# Stepwise substitution of a minibinder against a dissimilatory sulphite reductase D domain-containing protein

The target was a bacterial dissimilatory sulphite reductase D domain-containing protein.

Target sequence: MAVTPDEVADAMYEMVKEYQGKKKFKAGDLTKAMIQKYGEGEVDKKLCKTAIRTLMDSGRCVYTYFGGSFIELPPEEGVER

Starting binder sequence: GNFPPPKRIVVIEDEDDDDPLILEMYPARDGTPRLRPIDSFDRSRYRRRRNPDGEIIYVLRDDQ

In silico complex, binder last:
Amino acid sequence: MAVTPDEVADAMYEMVKEYQGKKKFKAGDLTKAMIQKYGEGEVDKKLCKTAIRTLMDSGRCVYTYFGGSFIELPPEEGVER
Amino acid sequence: GNFPPPKRIVVIEDEDDDDPLILEMYPARDGTPRLRPIDSFDRSRYRRRRNPDGEIIYVLRDDQ
């Protein structure tokens, strides 16, 4: 029943994807949302930090900077593949 | 390469975090700034500031 960083990363990715163009998320926003979604006993800040690093390392998300750091989907590159 | 050091580095840390997230700023091709994770940086090259969101930002020193 343990929640893994990969599972949390997928949930964060879906959240960012759903709100792309509508709302910008800070790392803290995603962290808070995941802790609320899974419960403090299942997900904590350290696990969320690992999940966010996974998203950045895999290229699924990027950090943008606009008066602060935000997590967004990467710009549409190679639309056609 | 021999790229110049990043002009700005953003550090994201929580009160109980002993492994802060360190992000170097680089310009995207469209001119908007992007951030990417790095392991460490030479703090002596930078001045410490806070950005409008209250995050810690390091700004590269001039040679003066």

Nothing reported here was measured; every structure and every outcome is a computational prediction.

## Step 1. E15W and P37V

The first step combined E15W, in a binder loop, with P37V, in strand 3. Glu15 had only grazed target Lys45, while Pro37 rested against target Met56. The variant performed about as well in silico as the starting design, which remained the parent sequence.

Trp15 lay against target Lys45, Cys48, Lys49 and Ile52, and Val37 kept the Met56 contact. The wider footprint brought no net benefit, although opposing effects of the two substitutions could not be excluded.

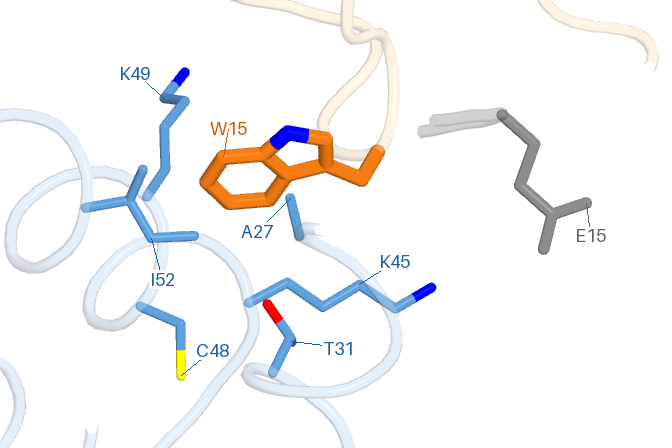
E15W near target Lys45, Cys48, Lys49 and Ile52, with the earlier binder superposed on the new pose (old side chain gray, new side chain orange, target residues blue). These views use one predicted model apiece and draw its polar contacts as dashes; the text follows the consensus of the predictions, so the two can differ.

## Step 2. E55L

E55L replaced a strand 5 glutamate that formed a salt bridge with target Lys26, lay against Gly68 and Ser69, and hydrogen-bonded to both the backbone and the side chain of Ser69. The calculation strongly disfavored the substitution.

The binder could no longer be placed reliably on the target. Leucine has roughly the bulk of glutamate but no charge or side-chain hydrogen bonds, so loss of the polar interactions was the likely cause.

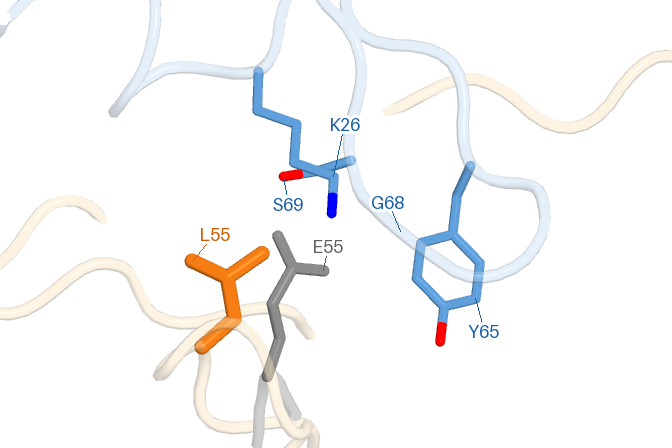
E55L with target Lys26, Tyr65, Gly68 and Ser69.

## Step 3. I12Y and P33F

I12Y altered a strand 1 residue that contacted target Tyr63. It was paired with P33F in strand 3, where the proline lay against target Tyr65 and shared a backbone hydrogen bond with it. The pair underperformed the parent sequence in silico.

Tyr12 gave up Tyr63 and merely brushed target Gly28. Phe33 retained the backbone bond but not the packing against Tyr65, and binder Pro52 and Asp53 lost contacts with target Gly67 and Gly68. One or both rings may have fitted poorly beside the target's tyrosines.

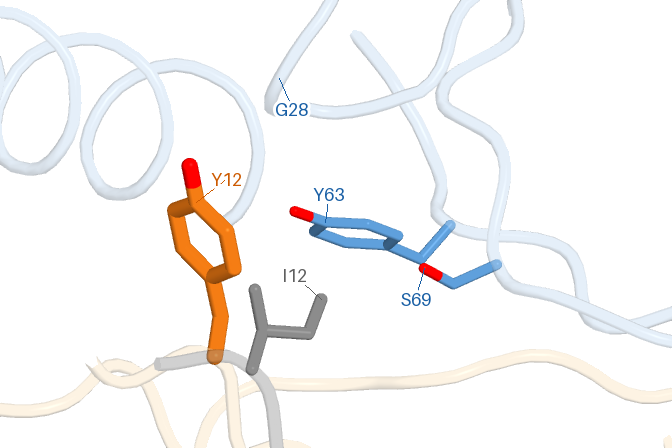
I12Y with target Gly28, Tyr63 and Ser69.

## Step 4. D17H and L23E

Binder Asp17, a loop residue salt-bridged to target Lys49, and Leu23, which met target Tyr63 from strand 2, were changed together by D17H and L23E. The modelled interface deteriorated severely.

No dependable model of the complex emerged. Removing an acid opposite a lysine while adding a charge at a hydrophobic contact may have disturbed two patches at once, but this step could not apportion the damage.

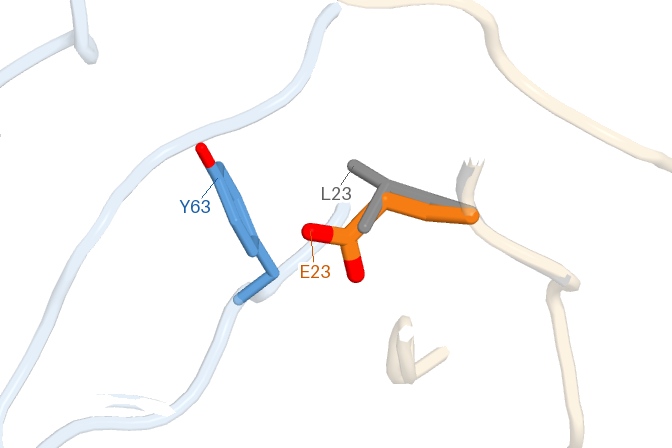
L23E beside target Tyr63, with the variant superposed on the earlier design's pose.

## Step 5. L35V

L35V shortened a strand 3 residue that shared a backbone hydrogen bond with target Tyr63 and nestled against Tyr63, Tyr65 and Ser69. In silico, the variant underperformed by a wide margin.

Its position on the target was uncertain. Valine suits a strand and remains hydrophobic, but it probably lacked the reach to fill the space between the two tyrosines.

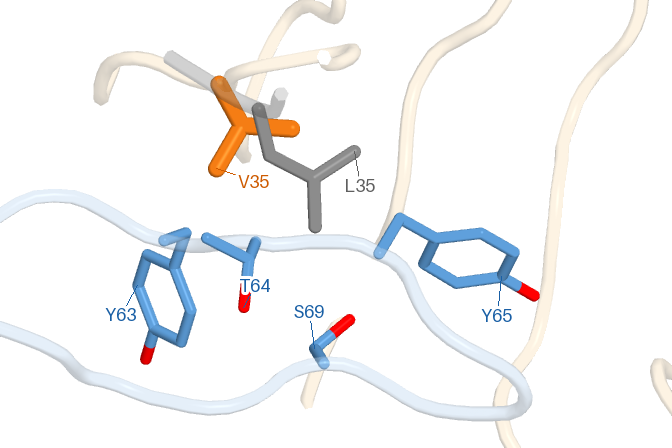
L35V with target Tyr63, Thr64, Tyr65 and Ser69.

## Step 6. L23V and E55T

L23V trimmed the leucine that contacted target Tyr63, and E55T replaced the glutamate that engaged target Lys26, Gly68 and Ser69. This combination was heavily disfavored by the calculation.

Again, no reliable binding geometry was obtained. Threonine can form hydrogen bonds but is short and neutral, so the result was consistent with the need for glutamate suggested by step 2. L23V may also have contributed.

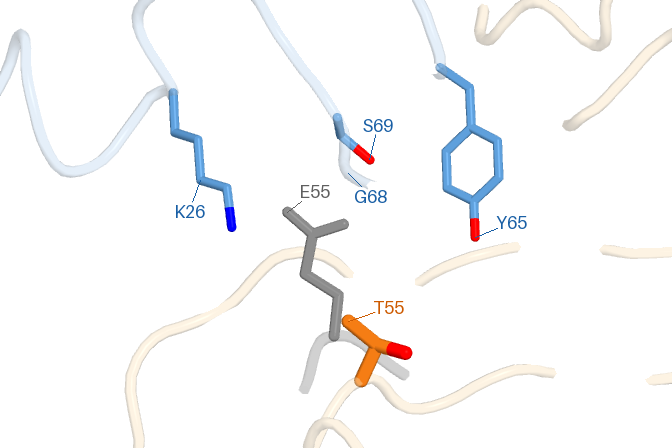
E55T with target Lys26, Tyr65, Gly68 and Ser69.

## Step 7. P37L

P37L exchanged the strand 3 proline that rested against target Met56. The modelled interface improved, and the variant became the parent sequence.

Leu37 contacted target Arg53 as well as Met56, while binder Leu21 shifted from target Tyr63 to Lys49. Leucine probably reached far enough to cover more of the target helix, including the nonpolar stem of the arginine. By comparison, the shorter valine in step 1 had contacted only Met56.

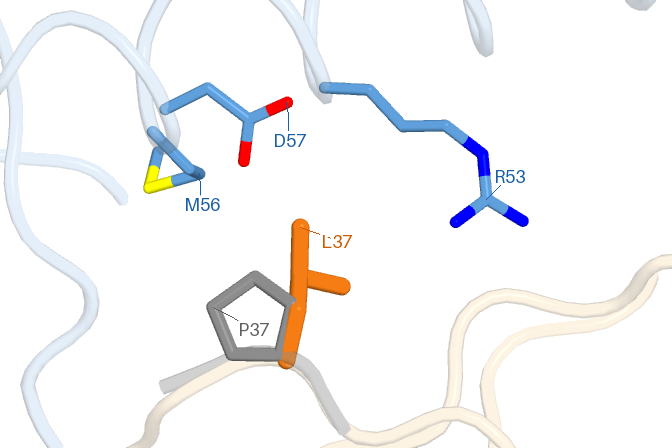
P37L with target Arg53, Met56 and Asp57.

## Step 8. R34Q and E55R

R34Q changed a strand 3 arginine that lay against target Val62 and Pro75, and E55R reversed the charge of the residue that engaged target Lys26, Gly68 and Ser69. The variant greatly underperformed the new parent sequence in silico.

Gln34 made only marginal contact with target Tyr63, and Arg55 placed a positive charge near Lys26. New polar contacts from binder Glu13 and Asp14 accompanied losses of packing at binder Val10, Pro52 and Asp53. Repulsion from Lys26 was a plausible cause, although the effect of R34Q was not separated from it.

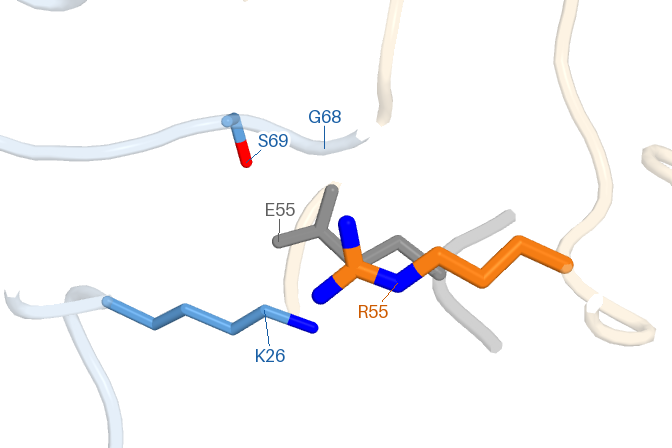
E55R with target Lys26, Gly68 and Ser69.

## Step 9. L21M

L21M was made in strand 2, where the leucine now leaned on target Lys49 and Arg53. The calculation disfavored it.

Met21 contacted target Ile52, Arg53 and Tyr63, but no longer Lys49. Elsewhere, binder Asp53 lost its backbone hydrogen bond to target Gly67, and binder Glu55 its packing against Gly68. The longer, more flexible side chain may have shifted the binder at the expense of its hold on this glycine loop.

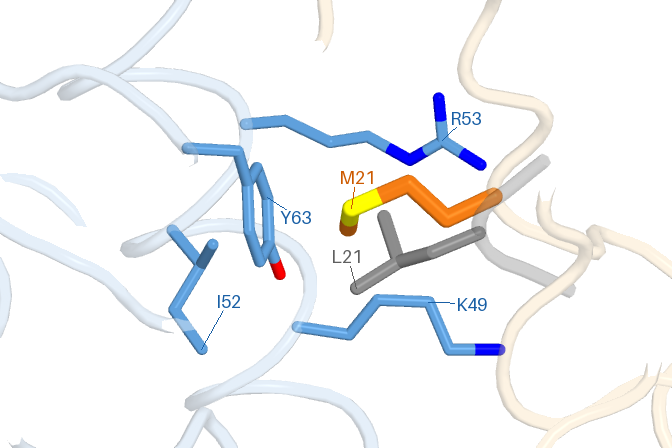
L21M with target Lys49, Ile52, Arg53 and Tyr63.

## Step 10. D53E

D53E lengthened a binder loop residue that contacted target Lys26, Gly67 and Gly68, with a salt bridge to Lys26 and a backbone hydrogen bond to Gly67. The calculation showed no clear preference, and Asp53 was retained.

Glu53 preserved these interactions, adding a backbone-mediated hydrogen bond with Lys26 and a contact with target Phe70. However, binder Glu55 lost its own salt bridge to Lys26. The two acids may have competed for one lysine, leaving little net change.

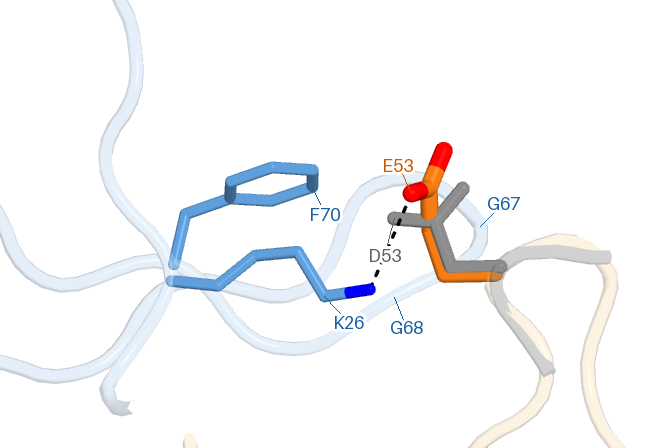
D53E with target Lys26, Gly67, Gly68 and Phe70.

## Step 11. I12Y and D19G

I12Y was next combined with D19G. In this parent sequence, Ile12 only skimmed target Tyr63 and Ser69, whereas the loop residue Asp19 made backbone hydrogen bonds to target Lys49 and Arg53 and a salt bridge with Arg53. A large deterioration of the modelled interface followed.

The complex could not be modelled with confidence. Glycine removed the charge and probably loosened the loop that faced the target helix. Tyr12, also present in the disfavored pair of step 3, may have shared responsibility.

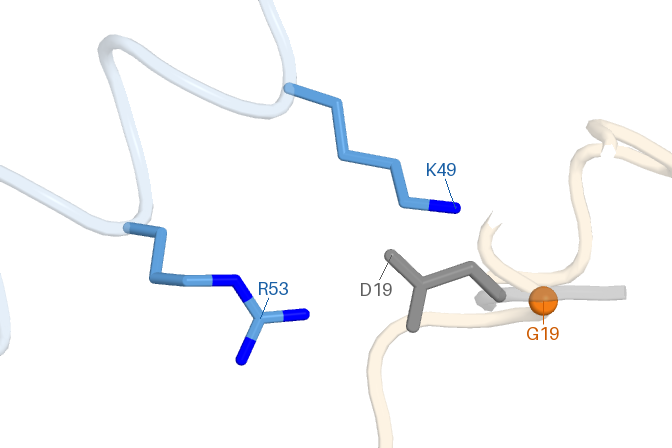
D19G with target Lys49 and Arg53.

## Step 12. L23E

L23E, this time alone, replaced the leucine lying against target Tyr63. The variant underperformed in silico.

Glu23 still contacted Tyr63 and gained a hydrogen bond to target Ser69, but the surrounding packing was rearranged. Binder Ile9 and Val11 replaced Val10 against target Tyr65, binder Leu35 lost Ser69, and binder Asp53 no longer lay against target Lys26. The new bond probably did not repay these losses and the cost of partly burying a carboxylate.

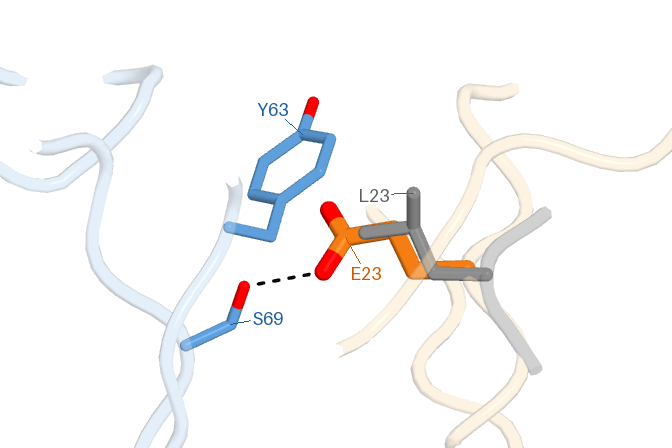
L23E with target Tyr63 and Ser69.

## Step 13. P52A

P52A replaced a binder loop proline that sat against target Gly67. The modelled interface was neither better nor worse to any clear degree, and the substitution was not carried forward.

Ala52 kept the contact and added a backbone hydrogen bond with Gly67. Alanine has the amide hydrogen that proline lacks, but it also restrains a loop less, and the two effects may have balanced.

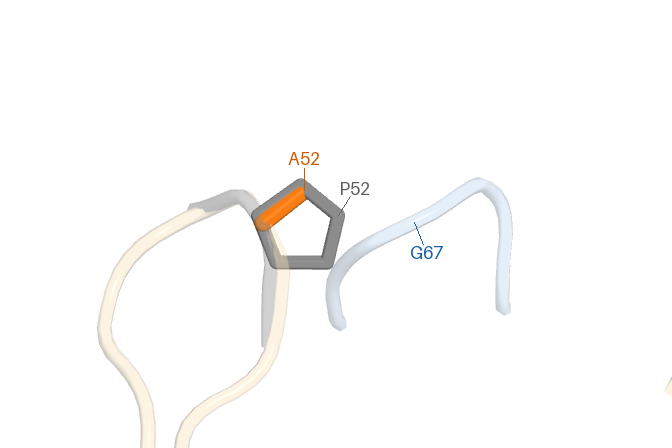
P52A beside target Gly67.

## Step 14. I12R

I12R put a long, charged side chain in place of the isoleucine that lightly touched target Tyr63 and Ser69. It was disfavored by the calculation.

Arg12 found no persistent partner on the target, and the loss of such faint contacts hardly explained the result. The branched, nonpolar isoleucine may instead have supported the binder's own sheet, which would also fit the two variants containing Tyr12.

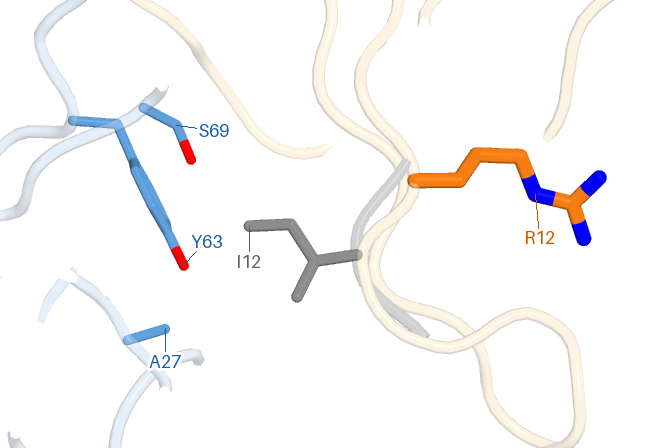
I12R with target Ala27, Tyr63 and Ser69.

## Step 15. P33L

P33L changed the proline that lay against target Tyr65 and shared a backbone hydrogen bond with it. This variant outperformed the parent sequence in silico, and P33L was carried forward alongside P37L.

Leu33 made the same kinds of contact, so no new partner accounted for the gain. Leucine may have fitted the tyrosine ring more closely or allowed a more regular strand. Phenylalanine had lost this packing in step 3, hinting that shape mattered, although I12Y confounded that comparison.

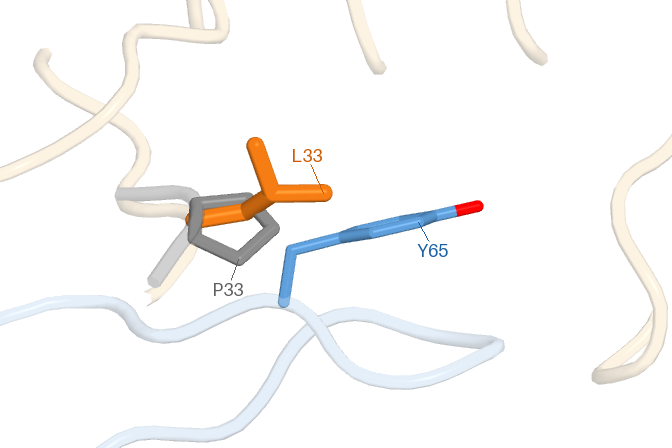
P33L beside target Tyr65.

## Step 16. D16N

D16N neutralized a binder loop aspartate that had no lasting contact with the target. The calculation was essentially indifferent, and the parent sequence was left unchanged.

Asn16 likewise had no stable partner. Unlike binder Asp17 and Asp19, Asp16 had not been part of a salt bridge, which probably made its charge dispensable.

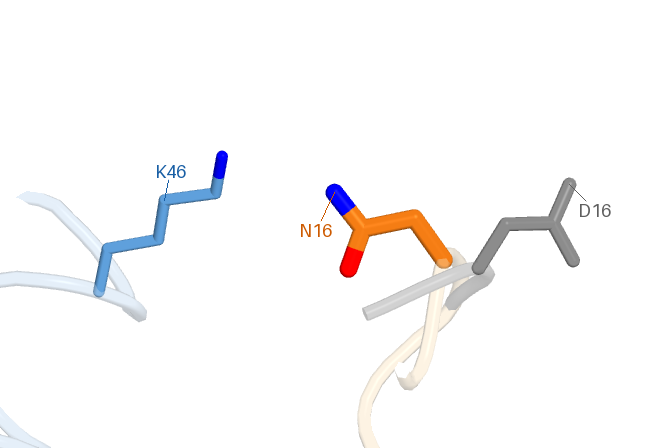
D16N with target Lys46.

## Step 17. N2P and R47Q

N2P, near the binder's N terminus, was combined with R47Q in strand 4. Neither original residue consistently touched the target. The calculation favored the pair, and both substitutions entered the parent sequence.

Pro2 and Gln47 also made no lasting target contacts, so the interface offered no explanation. An effect on the binder's own conformation or net charge was possible, and neither substitution could be credited individually.

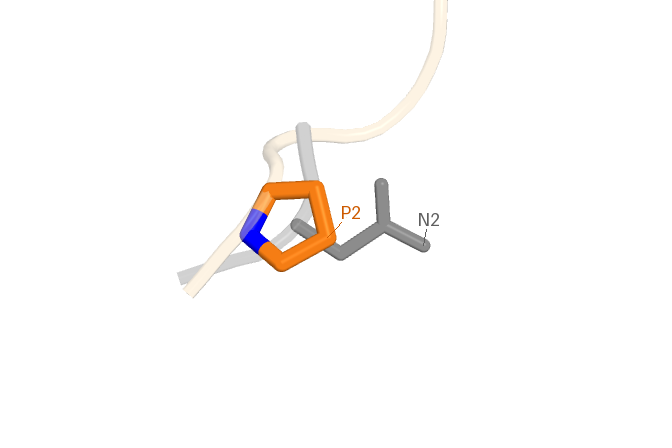
N2P, with no target residue near enough to be drawn.

## Step 18. N51T

N51T replaced a strand 4 asparagine that hydrogen-bonded to target Tyr65. The modelled interface deteriorated.

Thr51 lost the bond and scarcely reached Tyr65. Binder Ile12 gained packing against target Tyr63, but binder Pro52 lost target Gly67, and binder Asp53 lost both its packing against Lys26 and its backbone bond to Gly67. The asparagine's hydrogen bond had probably helped to position the adjoining binder loop.

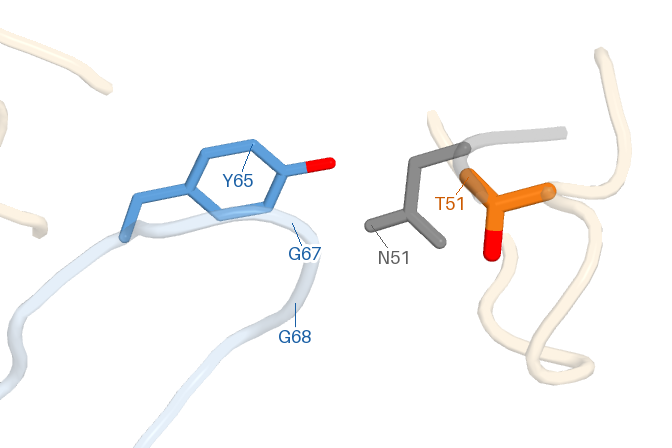
N51T with target Tyr65, Gly67 and Gly68.

## Final design and target preferences

The best design was that of step 17, carrying N2P, P33L, P37L and R47Q. It far outperformed the starting design in silico, and its interface was predicted with confidence.

Final binder sequence: GPFPPPKRIVVIEDEDDDDPLILEMYPARDGTLRLRLIDSFDRSRYQRRRNPDGEIIYVLRDDQ

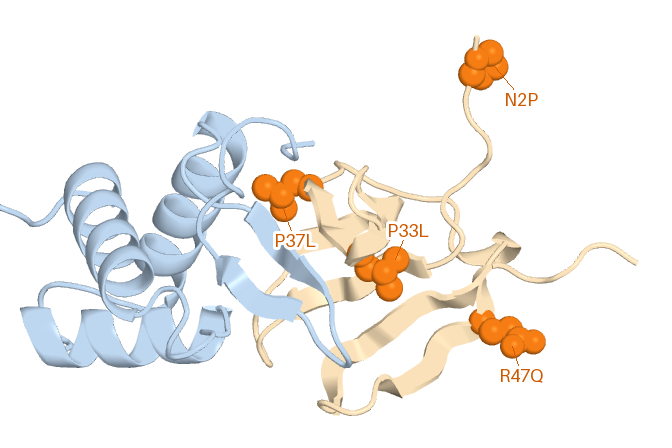
The final complex, with the target in pale blue, the binder in pale orange and the side chains that differ from the starting design as orange spheres.

The predictions favored a binder whose strand 3 paired with the backbone of target Tyr63 and Tyr65 and carried leucines at positions 33, 35 and 37. Leu33 and Leu35 covered the tyrosines, assisted by binder Val10, Leu23 and Met25, while Leu37 reached target Arg53 and Met56. Around this hydrophobic center, the preferred design set acids against the target's basic residues. Binder Asp53 and Glu55 engaged target Lys26 and the Gly67 to Ser69 segment, with binder Asn51 bonded to Tyr65 nearby. On the target helix, Lys49 and Arg53 were met by binder Asp17, Asp19 and Leu21.

The calculations argued most strongly against shortening binder Leu35 or replacing Glu55. They also disfavored glutamate at binder position 23, arginine at 12, methionine at 21 and threonine at 51, whereas Asn16, Ala52 and Glu53 were tolerated without benefit. Additional contacts alone were a poor guide: at the interface, the predicted gains came from replacing the strand 3 prolines with leucine while leaving the polar contacts on either side intact.